# Shaping a nanobody interface with the monooxygenase HmoA

The target is HmoA, a heme-degrading monooxygenase from Streptomycetaceae, and the sequence used here may cover just one domain. The site spans a helix, neighbouring strands and adjoining loops.

Target sequence: MVLEIAAMEIRAGAEDEFTAAYAEVRRSVLTHPGVHEIRLVRGVESTSRFMLLVEWEDVSTHEKFRQSEQFQTWRWTLAPYLAAPSQGEHYRDV

Starting nanobody (VHH) sequence: QVQLVESGGGLVQAEGSLRLSCLVSGDIPSDYIIGWYRQAPGKQREFVARIIGDDLLVYADSVRGRFTISKDNSKKTLYLQMGSLQPEDTAVYYCRLGQFWRYWGQGTQVTVSS

In silico complex, binder last:
Amino acid sequence: MVLEIAAMEIRAGAEDEFTAAYAEVRRSVLTHPGVHEIRLVRGVESTSRFMLLVEWEDVSTHEKFRQSEQFQTWRWTLAPYLAAPSQGEHYRDV
Amino acid sequence: QVQLVESGGGLVQAEGSLRLSCLVSGDIPSDYIIGWYRQAPGKQREFVARIIGDDLLVYADSVRGRFTISKDNSKKTLYLQMGSLQPEDTAVYYCRLGQFWRYWGQGTQVTVSS
Repeated sequence: MVLEIAAMEIRAGAEDEFTAAYAEVRRSVLTHPGVHEIRLVRGVESTSRFMLLVEWEDVSTHEKFRQSEQFQTWRWTLAPYLAAPSQGEHYRDV
Repeated sequence: QVQLVESGGGLVQAEGSLRLSCLVSGDIPSDYIIGWYRQAPGKQREFVARIIGDDLLVYADSVRGRFTISKDNSKKTLYLQMGSLQPEDTAVYYCRLGQFWRYWGQGTQVTVSS
């Protein structure tokens, strides 16, 4: 298993709407077997900065997820709130 | 803190059945996900099944149609009914409560003989 960590910068003033939209789409993403866990956390110091934490089966599973209906729903639902493109990296436990 | 205790593993012949139980105790978050994982010798831990909320069930393709996940909220217990067991199902089975940090059980051994 690998952990994806992605910074998500949200348009100022859209943070509460973004959080509500995430809560709605989270269940859909979790129906994909290759997604083991998904969590969203919000910055205390920078309240428009969020960190998305996703535990994947492996990196190739994340790449396949990008072709799924769950990804299309995720992107359609959340992308309008982003102030900038989001990119993540994959990590392993030490 | 949350604790997870698996039970019901054992030795079973191919085509046999077992039911695993996972007792959950402690402060459980309201938006939790709970499920089963397994680890065969020399392999990485893999997903088996999960419940999202009370009603949305997800299965790995390798167990769909053979395994049934369920829970009893009054007993705080998660179940995995395993049917049509094959030697490749031999593994340590782990219960997991979905919050990102460390809610794994110690595991229960399932051994399927041919």

On the target, the helix presents Y22, R26, R27, L30 and T31, a loop runs from H32 to V35, and the strands carry H36 to L40 and E55. Numbering is sequential along each chain and follows no antibody scheme. Residues belong to the binder unless identified as the target's. All structures and binding effects described here are predicted, not measured. Each round applies script-chosen replacements to the running best, beginning with a design that has no reliable predicted placement on HmoA.

## The CDR2 loop

Round 1 makes D55W + V58W, and the modelled interface deteriorates. Both replacements put a large aromatic side chain into CDR2, and one also removes a negative charge. Neither design docks convincingly, so contacts cannot explain the difference. The starting design stays.

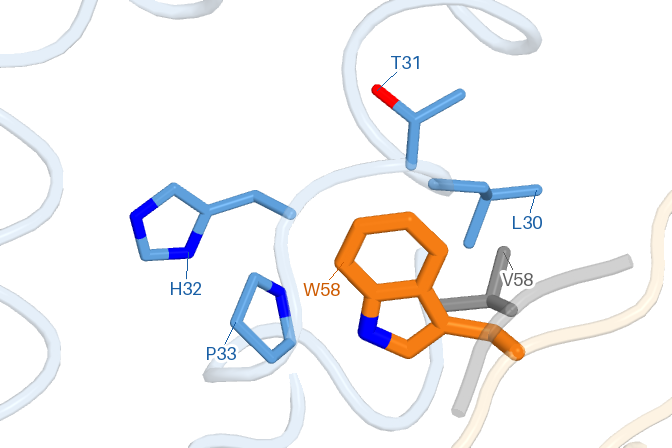
V58W beside target L30, T31, H32 and P33, with the old side chain in gray, the new one in orange and target residues in blue. Each close-up shows one of several predicted models, with close polar atoms joined by dashes; some don't hold up in repeat predictions, and the text doesn't count them.

With I52V + D55F in round 2, the modelled interface again deteriorates. Position 52 becomes a little smaller and position 55 turns from acidic to aromatic. The binder's placement remains uncertain, leaving the cause unknown, and the pair is discarded.

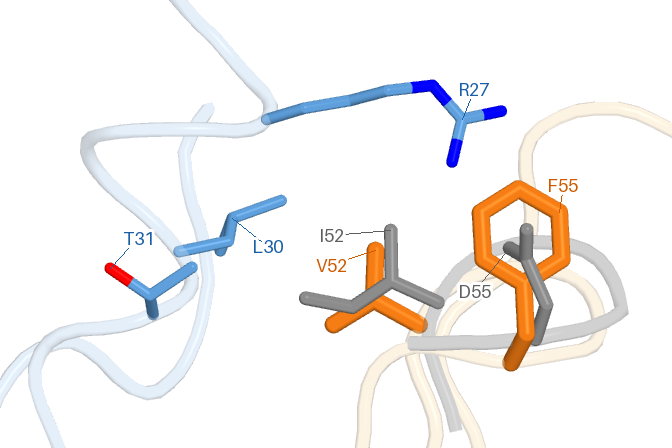
I52V + D55F with target R27, L30 and T31.

Round 3 tries I52S alone, and the modelled interface improves. The binder now adopts a defined pose, in which S52 just grazes target R27. So faint a contact is unlikely to account for the gain. A small polar side chain may instead let CDR2 settle against the helix in a way that branched isoleucine and valine do not. I52S is carried forward.

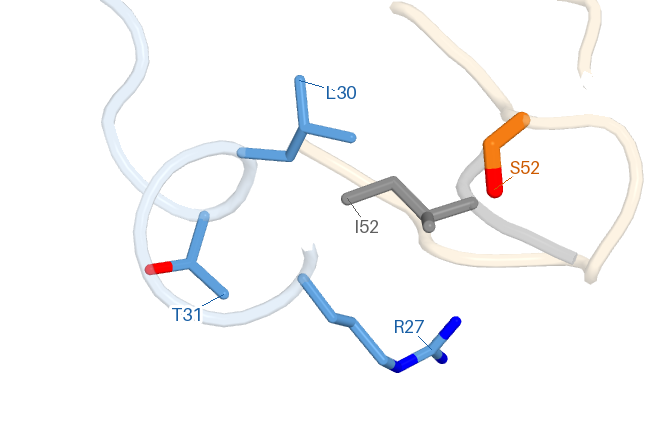
I52S next to target R27, L30 and T31.

## CDR2 at the helix and CDR3 at the strands

In round 4, L56S + F100L makes the modelled interface deteriorate sharply. In the running best, L56 rests against target R27, L30 and T31, while F100 in CDR3 lies on target R39 and L53 and forms a backbone hydrogen bond to target E37. Shrinking both side chains leaves no dependable pose. Losing nonpolar surface in two loops at once may be responsible, but neither replacement can be singled out, and neither is kept.

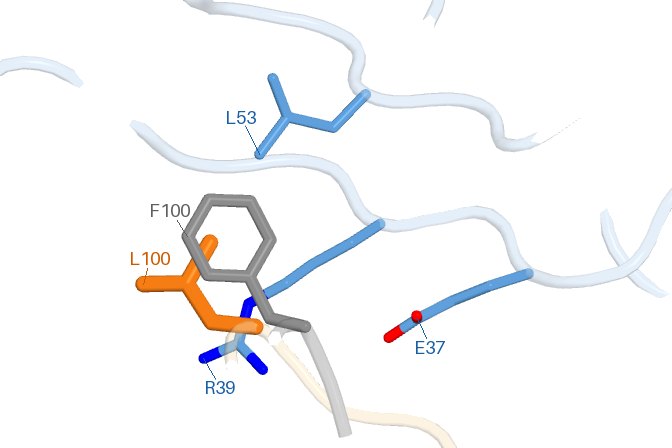
F100L with target E37, R39 and L53.

D54K + V58Y follows in round 5, and the modelled interface deteriorates severely. Beforehand, D54 forms a salt bridge with target R27, and V58 sits against target T31 and P33. Afterwards the binder cannot be placed with confidence. Lysine could repel the arginine, and tyrosine could crowd the target loop, though the effects are not separated. The running best stands.

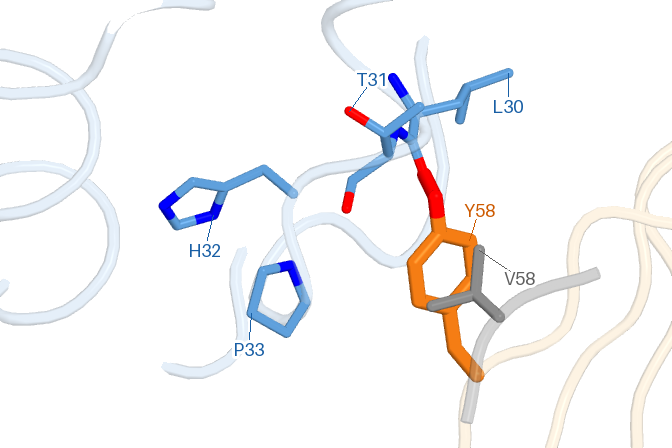
V58Y alongside target L30, T31, H32 and P33.

Round 6 introduces W101G + R102S in CDR3, and the modelled interface improves. W101 has no lasting target contact, whereas R102 forms salt bridges with target E55 and D93. Neither new residue engages the target steadily, yet neighbouring F100 gains packing against target L3, E37 and I38. Removing bulk plausibly lets the loop lie closer to the strands, outweighing the lost charge pairs. Both replacements are retained.

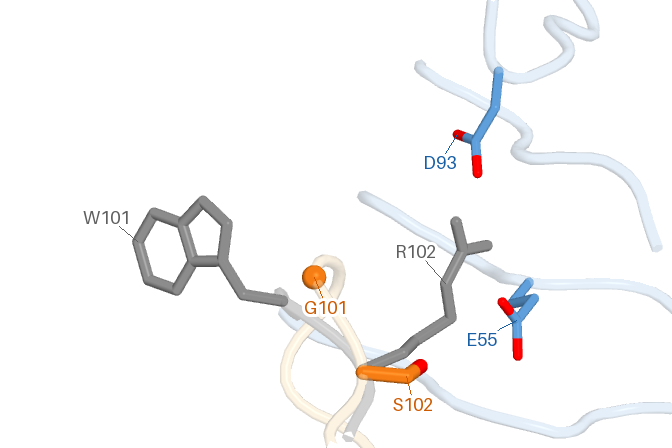
W101G + R102S with target E55 and D93.

After G53D + G98A + F100G in round 7, the modelled interface is essentially unchanged. Position 53 goes from no steady contact to brushing target R26, and A98 firms up a marginal contact with target E37. G100 gives up the ring's broad packing across the strands and makes a backbone hydrogen bond to target E37. Gains may offset losses, or the ring may matter less than its contacts suggest. The set is not adopted.

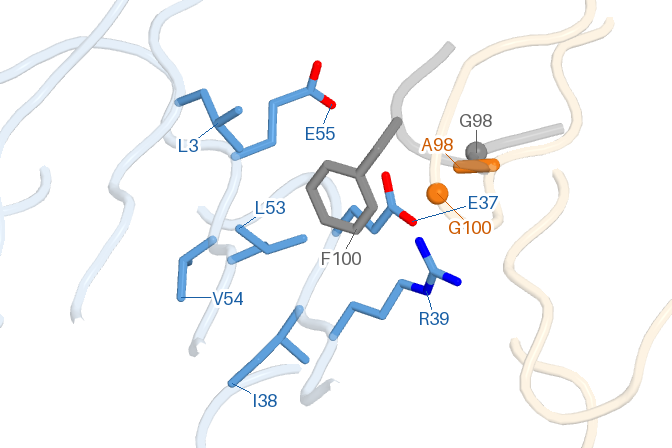
G98A + F100G among target L3, E37, I38, R39, L53, V54 and E55.

Round 8 combines D31T + L56M, and the modelled interface deteriorates. In CDR1, the backbone hydrogen bond from D31 to target R26 dwindles to a glancing contact with threonine. M56 still meets target R27 and L30 but loses target T31, and D54 loses its backbone hydrogen bond to target R27. Together the replacements appear to loosen the fit along the helix, and they are dropped.

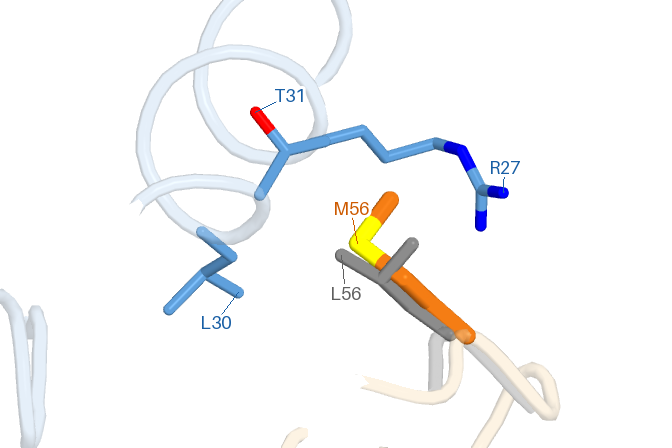
L56M against target R27, L30 and T31.

G53D is tested by itself in round 9, and the modelled interface holds about level. Where glycine has no steady partner, aspartate forms a salt bridge with target R26. An exposed charge pair can yield little once the cost of displacing water is paid, which may apply here. The running best keeps G53.

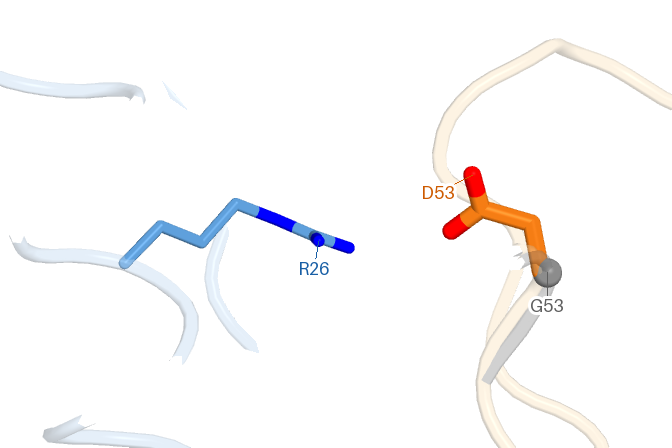
G53D and target R26.

Round 10 brings D54W + R96H, and the modelled interface deteriorates greatly. D54 had held target R27 through a salt bridge and a backbone hydrogen bond, and R96 in CDR3 had paired with target E55. The variant has no credible pose. Tryptophan is bulky and histidine is shorter than arginine and mostly neutral, so the pair probably upsets complementarity on both sides of the site. It is rejected.

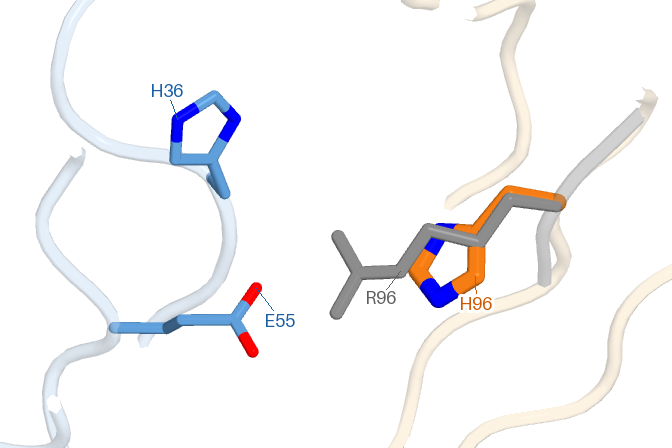
R96H, laid onto the earlier design's pose, with target H36 and E55.

In round 11, the single replacement D55T causes the modelled interface to deteriorate steeply. D55 only skims target R27, yet with threonine the pose becomes unreliable. That contact does not explain so large an effect. Aspartate may support the CDR2 turn or supply useful negative charge near the basic helix, and it stays.

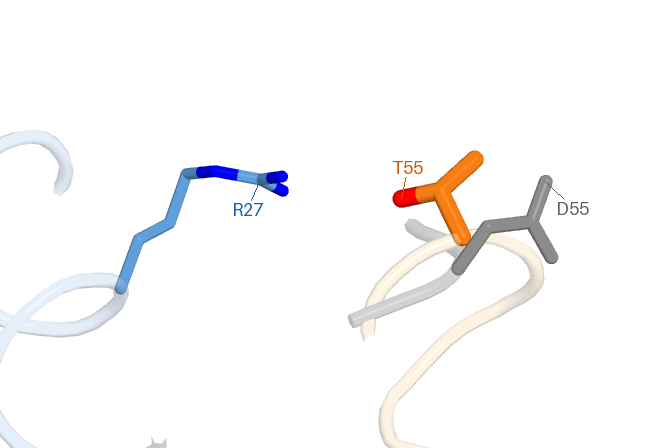
D55T near target R27.

Round 12 applies I33Y + F100D, and the modelled interface deteriorates sharply. In the running best, I33 in CDR1 leans on target L30, and F100 covers a strand patch that includes target E37 and E55. The variant no longer docks convincingly. Aspartate could be repelled by those acids, or tyrosine could be too large beside the leucine. Neither replacement goes forward.

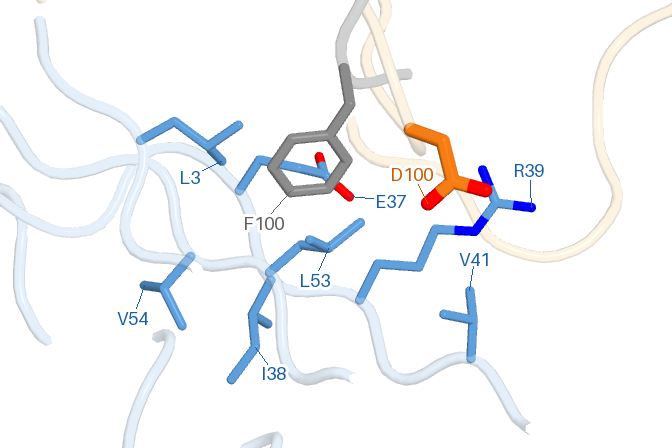
F100D, laid onto the earlier design's pose, with target L3, E37, I38, R39, V41, L53 and V54.

## The target loop and the strand edge

With R50K + G98A + F100N in round 13, the modelled interface improves. The pose shifts, although K50 preserves arginine's hydrogen bonds to the backbone of target L30, H32 and V35. Position 98 moves from grazing target E37 to grazing target L30 and H36. N100 trades broad aromatic packing for hydrogen bonds to target Y22 and the backbone of target L40, while resting on target Y22 and R39.

Elsewhere, G101 gains a backbone-to-backbone hydrogen bond with target I38, Q99 settles on target R26, and D31 exchanges its backbone bond to that arginine for a salt bridge. Target R27 loses its backbone bond from D54 and its packing with L56. A short neutral amide seems suited to the polar groups at the strand edge, but credit belongs to the whole set, which becomes part of the running best.

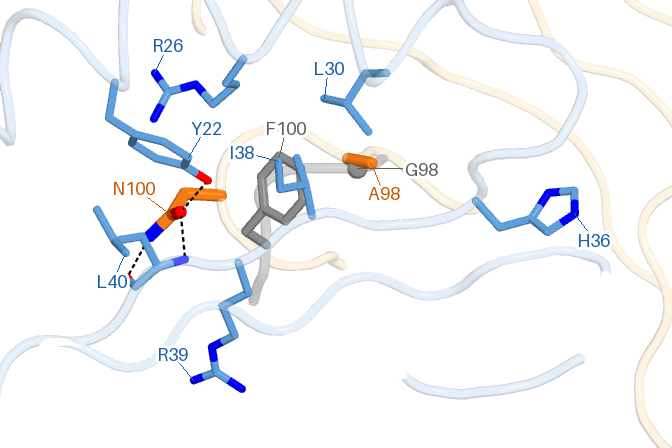
G98A + F100N, with the old binder laid onto the new pose, among target Y22, R26, L30, H36, I38, R39 and L40.

Round 14 makes K50R + N100R + S102A, and the modelled interface deteriorates severely. R50 reaches the same target backbone groups as lysine. R100 loses the bonds to target Y22 and L40 and, despite a backbone bond to target E37, brings a positive charge close to target R39. A102 forfeits the hydrogen bonds that S102 now makes with target E37. The pose shifts, and G101 parts from target I38. The contacts point more to CDR3 than to position 50, though this is an inference. All three replacements are discarded.

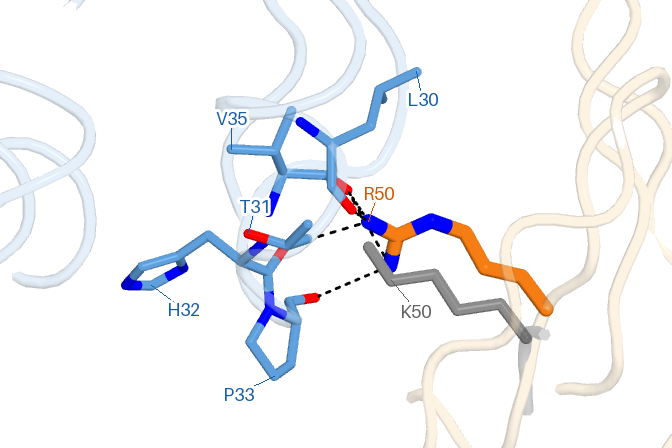
K50R with target L30, T31, H32, P33 and V35.

## CDR1 and CDR2 along the helix

P29D + D54L comes in round 15, and the modelled interface improves. P29 in CDR1 has no steady contact, but D29 forms a salt bridge with target R26. L54 abandons the salt bridge to target R27 and lies against target T31, while D31 switches from target R26 to R27. I33 gains packing with target V35 and H36, although framework Y37 loses its packing with that histidine and K50 its bond to target L30. CDR1 now pairs with both helix arginines, which probably makes an acid at position 54 dispensable. The pair is kept.

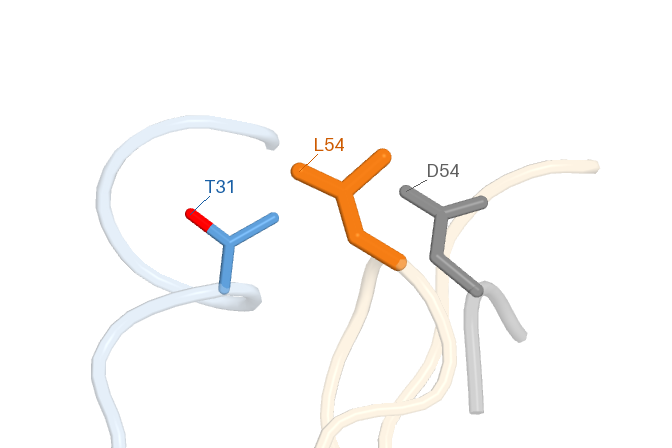
D54L beside target T31, with the old binder laid onto the new pose.

Under D31W + G53Y in round 16, the modelled interface deteriorates greatly. W31 still lies against target R27 but cannot form the salt bridge. Y53 contacts target L30 and T31, at the expense of the backbone-to-backbone hydrogen bond that G53 now makes with target L30, and I33 loses target H36. Aromatic bulk appears a poor substitute for these polar interactions. The running best is unchanged.

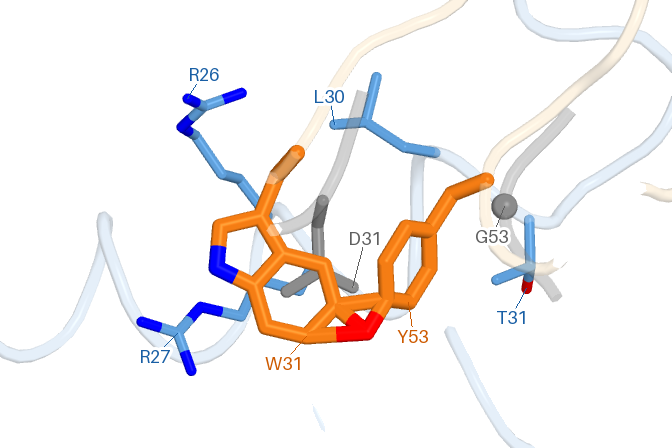
D31W + G53Y with target R26, R27, L30 and T31.

Round 17 tests G53E + V58I + G101W, and the modelled interface deteriorates steeply. I58 meets target P33 just as valine does. E53 gains a salt bridge with target R27 and W101 rests on target R39, but the glycines' backbone bonds to target L30 and I38 disappear. D31 moves from target R27 back to R26, D29 loses its salt bridge, and I33 leaves target V35. Added side chains probably prevent the backbones from approaching closely, and E53 may compete with D31. The set is rejected.

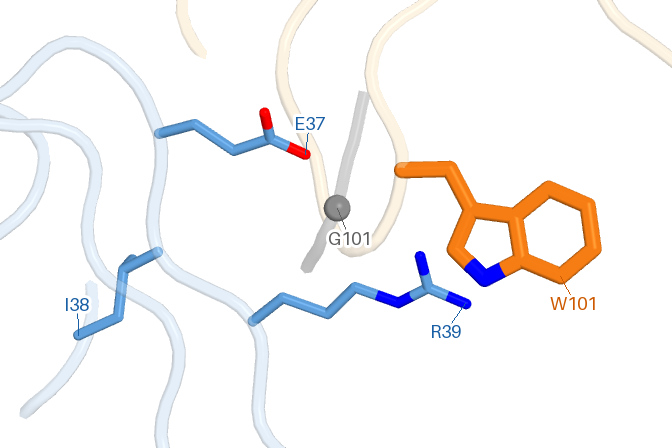
G101W next to target E37, I38 and R39.

In round 18, L54G + L56S improves the modelled interface. The leucines had lain against target T31 and P33, respectively, whereas G54 merely brushes target T31 and S56 has no lasting contact. Contacts do not explain the gain, though a more flexible, less greasy CDR2 turn might. L56S also featured in the unfavourable round 4, so its accompanying replacement or the surrounding design seems to matter. Both replacements are retained.

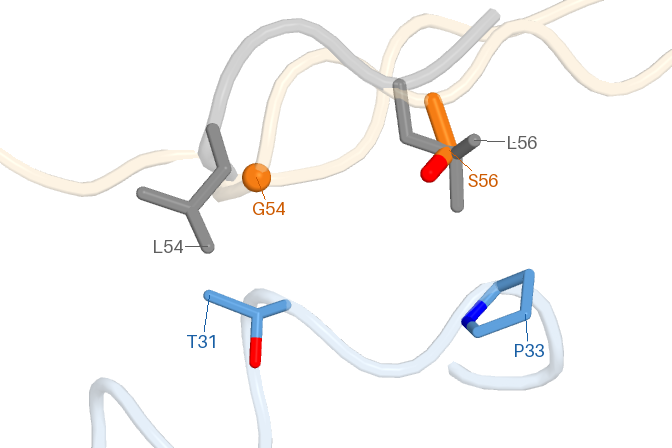
L54G + L56S with target T31 and P33.

## The whole interface

The best design overall is that of round 18, which differs from the start by P29D + R50K + I52S + D54G + L56S + G98A + F100N + W101G + R102S. Its modelled interface improves greatly on the starting one and is predicted with confidence.

Final sequence: QVQLVESGGGLVQAEGSLRLSCLVSGDIDSDYIIGWYRQAPGKQREFVAKISGGDSLVYADSVRGRFTISKDNSKKTLYLQMGSLQPEDTAVYYCRLAQNGSYWGQGTQVTVSS

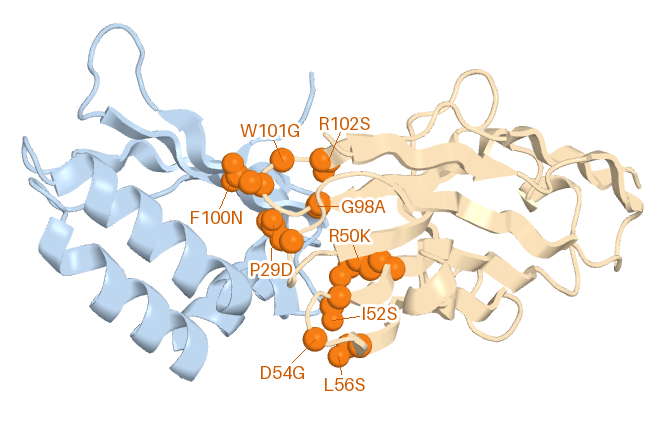
The final complex, with the target in pale blue, the binder in pale orange and side chains that differ from the start as orange spheres.

The predictions favor a binder that matches the site's divided charge. Acids at positions 29 and 31 pair with target R26 and R27, while R96 pairs with target E37 and E55. Between these patches, moderate hydrophobes fit: I33 on target L30, V35 and H36, and V58 on target P33. Framework Y37 hydrogen-bonds to target H36, F47 rests against it, and a long basic side chain at position 50 reaches the backbone of target P33 and V35.

They also favor small residues where the backbones meet. G53 bonds to target L30, G101 to target I38 and the Q99 backbone to target R26, while A98 fits against target E37. Short neutral polar side chains complete the CDR3 contacts, with N100 bonding to target Y22 and L40, and S102 to target E37. In CDR2, the modelled preference is for serine at 52, aspartate at 55 and, in the final setting, small residues at 54 and 56.

The changes to avoid, judging mostly from combined replacements, are bulky side chains at positions 31, 33, 53 and 101, a charge of either sign at 100, and positive charge facing the helix arginines. On this target, added packing or an extra salt bridge is not expected to help when it displaces backbone hydrogen bonds.